Researcher: The target is a cyclin N-terminal domain-containing protein from Mesangiospermae: MVSVLELSSNSLARLRRRLLEFLLHSSQKLIVRPIVKYTALSFFADRFFRSISRMRKAELFNDDGCWLLNPLTESNLQLFALVSIWISSKLHDSRPLSVKSLKSLGDVLITDQCFTTRDFAEAERVFMEVQSSDVD

The starting design is a 67-residue minibinder: MEKKKGVLEFLKKFHRSLSKWFQEELEDFRKNPDLDEEDKEEYERLKKLYKEFKKDFEEILEEEKKK

The two are predicted to dock like this:
């Protein structure tokens, strides 16, 4: 299993583009409003990847507290993309997406690994912790 | 009470940032004369994503005008 943190700059750029495509496709399948889709893109593409780049540069990727970031794989990043949509729906909708609907979509779209609803909840906590330094 | 601006201001800032990213990525492809087949397919996908991104933002702006 290859960690994203070991990729060359060119390979990382290609992965980022694939993940953005994945996020947009997932948003369409979940039939979310455009504001939910755009906010999710901001959380994932602008904030989450910036935080991961800082962790890669600072060599913080060997911590014992975060199995979803060690190793950081494309499947784990796909999970974080779905989580970004989930968080965005909680911010913008009175009835946000259910974790069950996200798991069902993940079972279809994430081909290399099956994530449980518990994994989604854990990924949400990790996602928020990675971005905590960017609180307004 | 939070000091954050309205949702529209947030979306405009985000739109500008991500548009710049798309434009820079597309320009990098256009400047490279030695694209292989995988790169050409990625370029076409990126152009499609940018078009969808712009369309979605236009829809958000249309909804705000109806207020």
């Amino acid at each position: 299993m290859v960690s994203v943190l070991e990729l060359s700059s060119n390979s990382l750029a290609r992965l980022r583009r694939r993940l953005l495509e994945f996020l947009l496709h997932s948003s369409q399948k979940l039939i979310v409003r455009p504001i939910v889709k755009y906010t999710a893109l901001s959380f994932f593409a602008d904030r989450f990847f910036r935080s991961i780049s800082r962790m890669r540069k600072a060599e913080l990727f060997n911590d014992d507290g975060c199995w979803l970031l060690n190793p950081l794989t494309e499947s784990n990043l796909q999970l974080f993309a779905l989580v970004s949509i989930w968080i965005s729906s909680k911010l913008h909708d009175s009835r946000p997406l259910s974790v069950k609907s996200l798991k069902s979509l993940g079972d279809v779209l994430i081909t290399d690994q099956c994530f449980t609803t518990r994994d989604f909840a854990e990924a949400e906590r990790v996602f928020m912790e990675v971005q905590s330094s960017d609180v307004d | 009470m939070e000091k954050k601006k309205g949702v529209l201001e947030f979306l405009k800032k985000f739109h500008r940032s991500l548009s710049k990213w798309f434009q820079e990525e597309l320009e990098d492809f256009r400047k490279n004369p030695d694209l292989d087949e995988e790169d050409k397919e990625e370029y076409e996908r990126l152009k499609k994503l940018y078009k969808e991104f712009k369309k979605d933002f236009e829809e958000i702006l249309e909804e705000e005008k109806k207020k």

How does it sit?

Modeller: Two binder helices lie against a helical surface. Binder Phe14, Phe53, Phe57 and Ile60 surround target Tyr38, while binder Trp21 rests on target Arg16, Arg17 and Leu20. Salt bridges join binder Glu25 and Glu42 to target Arg17, Asp39 to target Arg14, Arg45 to target Glu21, and Asp56 to target Lys37. These structures, and every verdict on binding, are computed rather than measured.

Researcher: Is the S17N variant likely to gain or lose affinity?

Modeller: Likely neither; predicted affinity holds. Serine and asparagine at this first-helix position both only graze target Asp46. The starting sequence remains the working design.

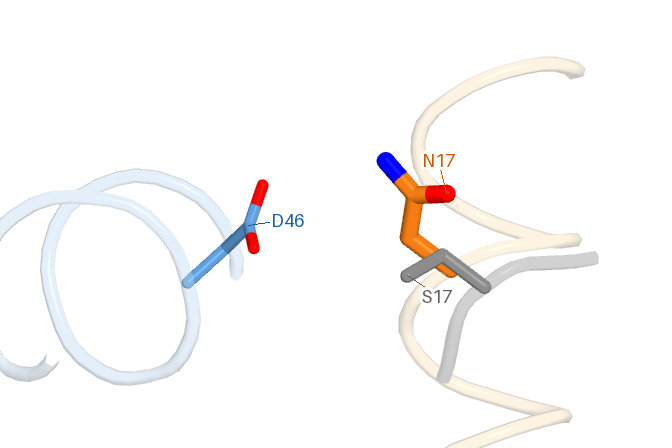
S17N beside target Asp46, with the old side chain gray, the new one orange and target residues blue. Throughout, dashed lines are the polar contacts of just the one model drawn; a bond that most other predictions lack is treated as absent in the text.

Researcher: Is S17M with E42P worth making?

Modeller: Probably not; binding is predicted to fall. The variant cannot be placed reliably. Proline removes the charge that paired with target Arg17 and may disrupt the second helix, though its effect cannot be separated from methionine's.

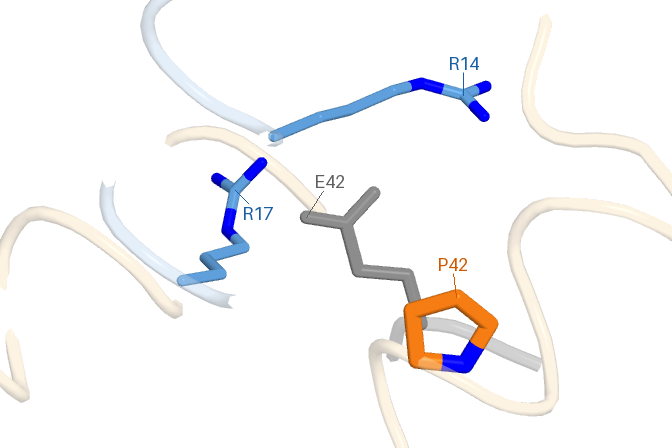
E42P with target Arg14 and Arg17.

Researcher: Does the F10Y, I60M variant retain less affinity than the working design?

Modeller: No, it is predicted to hold more. Binder Phe10 lay against target Thr39; tyrosine meets target Ser42 and hydrogen-bonds to target Asp46. Met60 keeps isoleucine's partners, target Pro34, Ile35 and Tyr38, and binder Glu63 and Glu64 join that patch. The new hydroxyl may help, but neither change is isolated. Both carry forward.

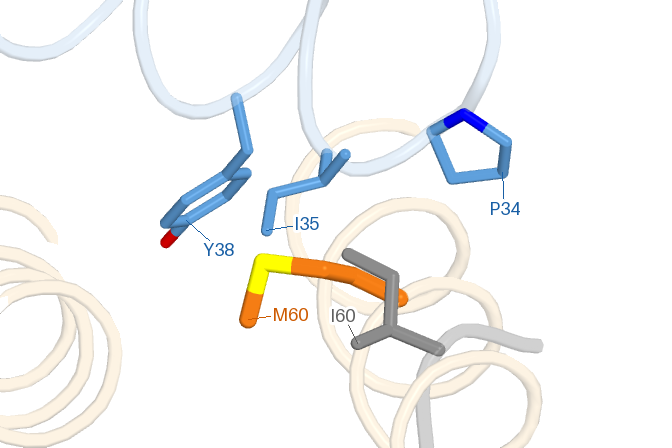
I60M with target Pro34, Ile35 and Tyr38.

Researcher: Would K48A gain or lose affinity?

Modeller: Neither is expected. Lysine and alanine alike make no lasting target contact here, and the binder keeps Lys48.

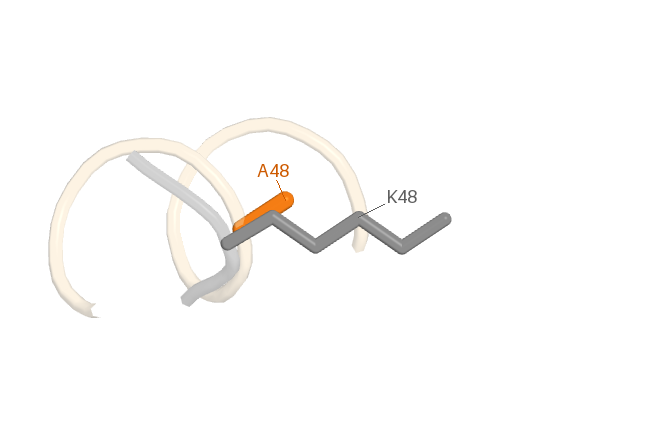
K48A, with no target residue near enough to draw.

Researcher: Are F14W, F29V and M60L worthwhile together?

Modeller: Probably not; a large drop in binding is predicted, with no dependable placement. Binder Phe14 fitted among target Tyr38, Leu41, Ser42, Ala45 and Asp46, so tryptophan may be too bulky there. The other changes could also contribute.

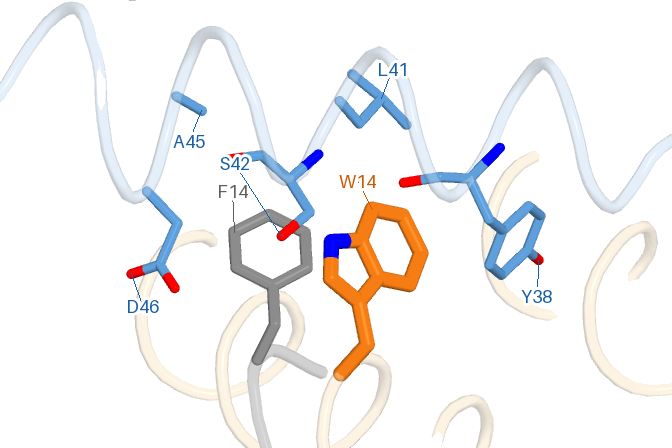
F14W with target Tyr38, Leu41, Ser42, Ala45 and Asp46.

Researcher: Does L11M with D39W leave less affinity?

Modeller: Yes, less is predicted. Binder Met11 keeps leucine's contact with target Tyr38 and adds target Thr39. Binder Trp39, however, gives up aspartate's salt bridge to target Arg14 and finds no stable partner, which is the likelier cost.

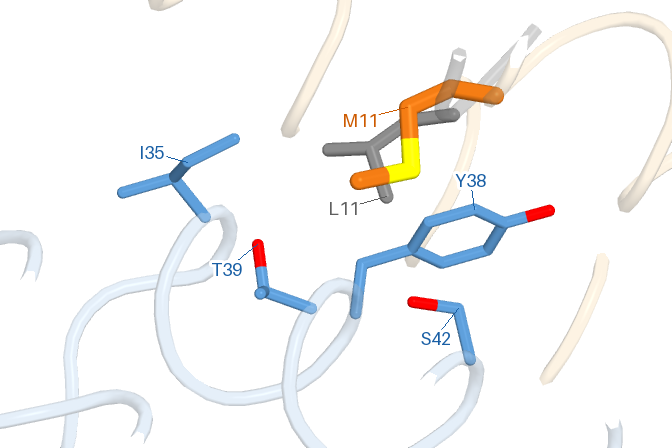
L11M with target Ile35, Tyr38, Thr39 and Ser42.

Researcher: Assess E25R with F57I: gain or loss?

Modeller: A predicted loss of affinity. Binder Glu25 paired with target Arg17, whereas arginine puts a positive charge near target Arg16. Binder Ile57 loses the ring's contact with target Tyr38. The binder also shifts, and its Tyr10 swaps hydrogen-bond partners from target Asp46 to Thr39. Repulsion and lost packing may both matter.

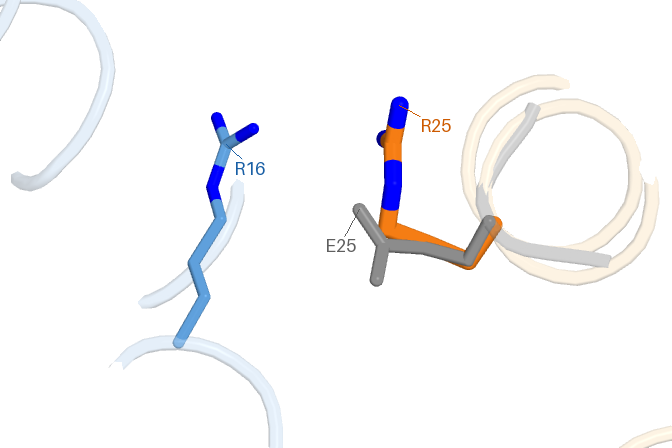
E25R near target Arg16, with the old binder overlaid on the new pose.

Researcher: What about E25S, R45D and L49M? Worth it?

Modeller: Probably not; weaker binding is expected. Binder Leu49 touched target Glu21, and methionine adds target Leu20 and Leu24. But Ser25 drops the bridge to target Arg17, and Asp45 turns attraction to target Glu21 into repulsion, plausibly outweighing the extra packing.

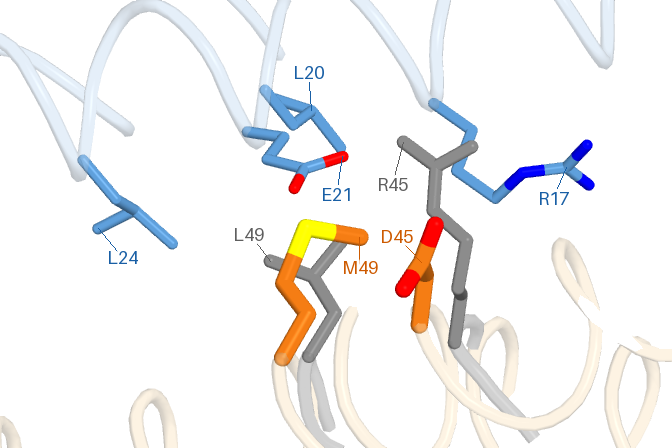
L49M and R45D with target Arg17, Leu20, Glu21 and Leu24.

Researcher: Does the E42M variant retain less affinity?

Modeller: Yes, by prediction it does. Methionine leans on target Arg14 but cannot replace glutamate's salt bridge to target Arg17. As a lone change, it suggests that negative charge matters here.

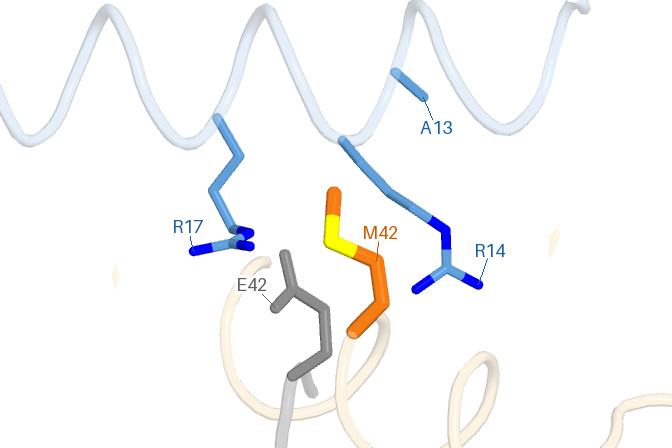
E42M with target Ala13, Arg14 and Arg17.

Researcher: Would F22K, E38Y and L49R raise or lower affinity?

Modeller: They are predicted to lower it sharply, leaving no trustworthy pose. Binder Phe22 brushed target Leu20, binder Glu38 paired with target Arg14, and binder Leu49 lay on target Glu21. Removing an acid and adding two positive charges near an arginine-rich surface may be the trouble.

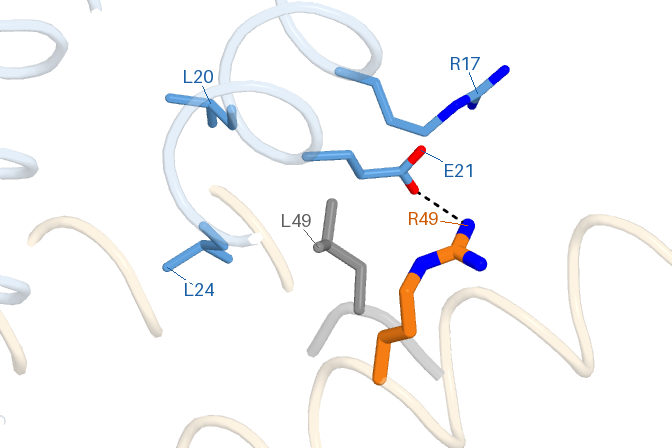
L49R with target Arg17, Leu20, Glu21 and Leu24.

Researcher: Is F14Q worth making?

Modeller: Probably, yes. A gain in binding is predicted. Glutamine gives up most of the ring's packing, keeps target Ser42 and hydrogen-bonds to target Arg50. Nearby, binder Tyr10, Leu11 and Leu18 gain target Phe43, Thr39 and Ala45 respectively. A slimmer side chain may let the first helix settle better. Gln14 enters the working design.

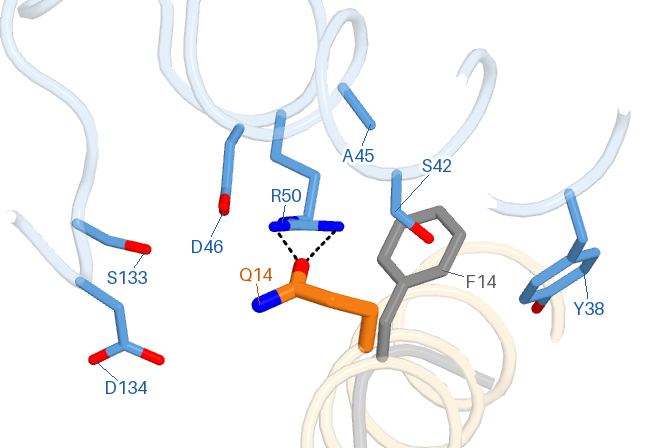
F14Q with target Tyr38, Ser42, Ala45, Asp46 and Arg50.

Researcher: Do N32M, F53M and K65E leave less affinity?

Modeller: No, modelled affinity rises, and all three carry forward. Binder Met53 stays on target Tyr38 but loses phenylalanine's contact with target Leu41. Binder positions 32, in the loop, and 65 have no lasting contact before or after. Binder Arg45 gains target Arg17, while Met60 leaves target Tyr38. These contacts do not explain the gain.

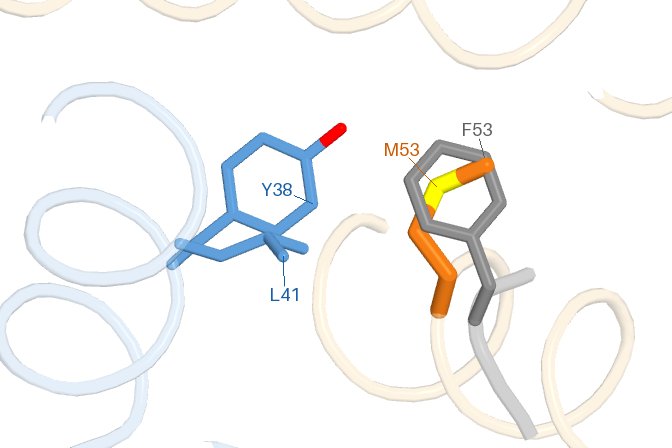
F53M with target Tyr38 and Leu41.

Researcher: Is E63Q likely to gain or lose affinity?

Modeller: A large loss is predicted. Both side chains rest on target Pro34, and elsewhere binder Arg45 loses its contact with target Arg17. The missing charge may matter, but the contacts hardly account for so steep a fall.

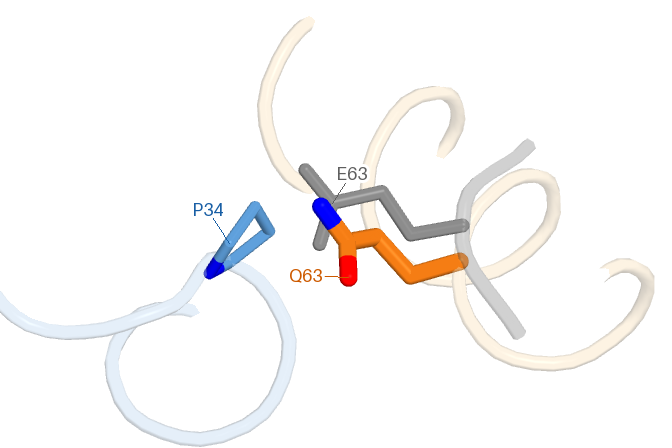
E63Q with target Pro34.

Researcher: Is Q14L with K67Q worthwhile?

Modeller: Probably; stronger binding is predicted. Binder position 14 moves from target Ser42 to Tyr38, whose ring suits a nonpolar neighbour. Gln67 makes no stable contact but removes a positive charge near target Arg33. The binder shifts: its Tyr10 hydrogen-bonds to target Thr39 and its Leu18 reaches target Tyr38, which binder Leu11 and His15 leave. Either packing or relieved repulsion could be responsible. Both changes are kept.

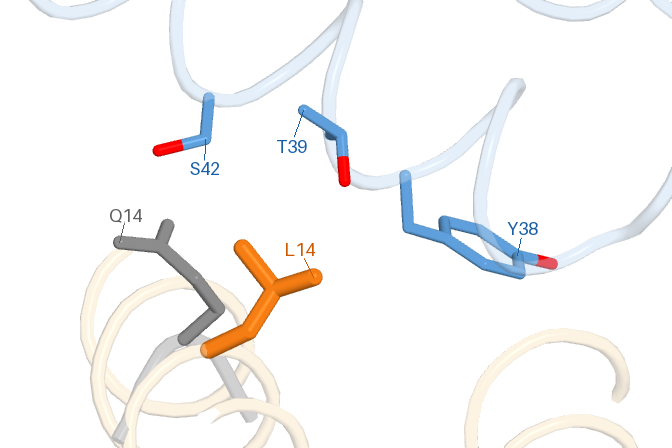
Q14L with target Tyr38, Thr39 and Ser42, the old binder overlaid on the new pose.

Researcher: Does F29V with E42D retain less affinity?

Modeller: No, about the same is expected. Both shorter side chains still reach target Arg17, and aspartate preserves the salt bridge. Binder Glu25 loses its bridge to that arginine while binder Asp28 gains one to target Arg16, perhaps balancing out. The working design stands.

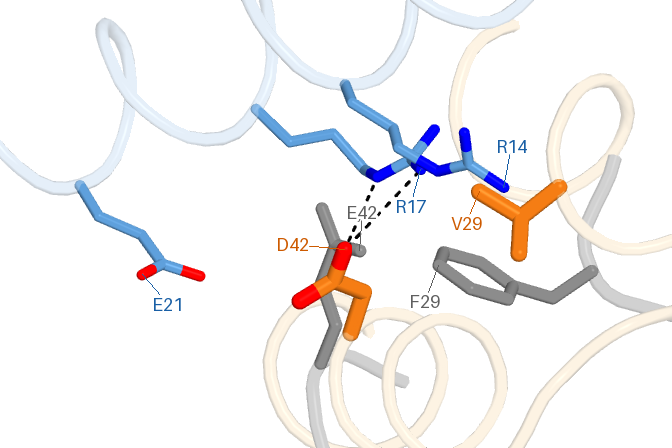
E42D and F29V with target Arg14, Arg17 and Glu21.

Researcher: Would E42D with L49I gain or lose affinity?

Modeller: Likely neither; computed affinity holds. Binder Asp42 again pairs with target Arg17, now without crowding the like charge of target Glu21. Binder Ile49 keeps target Leu24 and adds Glu21, while binder Glu25 again loses its bridge to target Arg17. Conserved chemistry seems tolerated, but neither change is adopted.

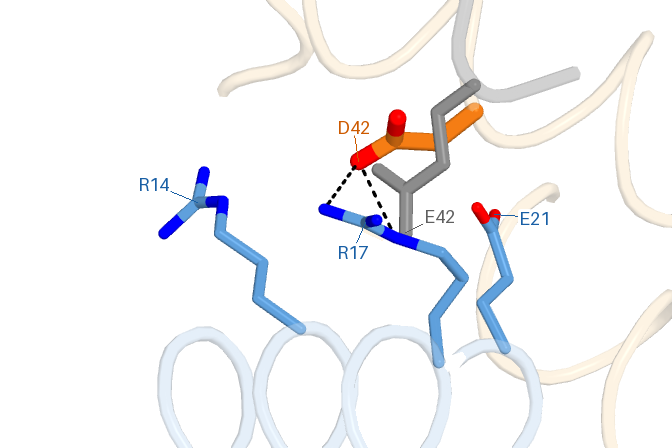
E42D with target Arg14, Arg17 and Glu21.

Researcher: Which design comes out best?

Modeller: The one carrying F10Y, F14L, N32M, F53M, I60M, K65E and K67Q. Its interface is confidently modelled, and it is predicted to bind far better than the start: MEKKKGVLEYLKKLHRSLSKWFQEELEDFRKMPDLDEEDKEEYERLKKLYKEMKKDFEEMLEEEEKQ

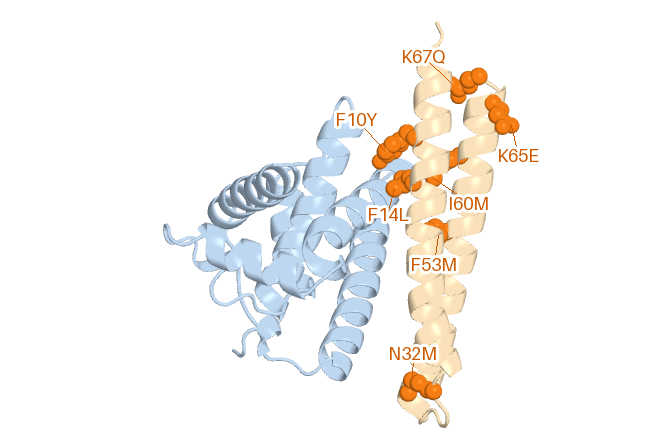
The final complex, with the target pale blue, the binder pale orange and side chains that differ from the start as orange spheres.

Researcher: What does this target want from a binder?

Modeller: The predictions favor nonpolar packing around target Tyr38, supplied by binder Leu14, Leu18, Met53 and Phe57. Binder Met60 covers target Pro34 and Ile35, Tyr10 offers a hydrogen bond to target Thr39, and Trp21 spans target Leu20, Leu41, Ala45 and Phe49. At binder position 14, glutamine or leucine appears preferable to a large ring.

They also favor complementary charges: acids at binder positions 25, 39 and 42 facing target Arg14, Arg16 and Arg17, binder Arg45 facing target Glu21, and binder Asp56 facing target Lys37. Either acid seems to serve at 42, and binder Glu63 is best kept, although the reason is unclear. They disfavor trading these salt bridges for nonpolar contact, placing like charges together and putting proline in a binding helix, though much of that evidence comes from combined changes.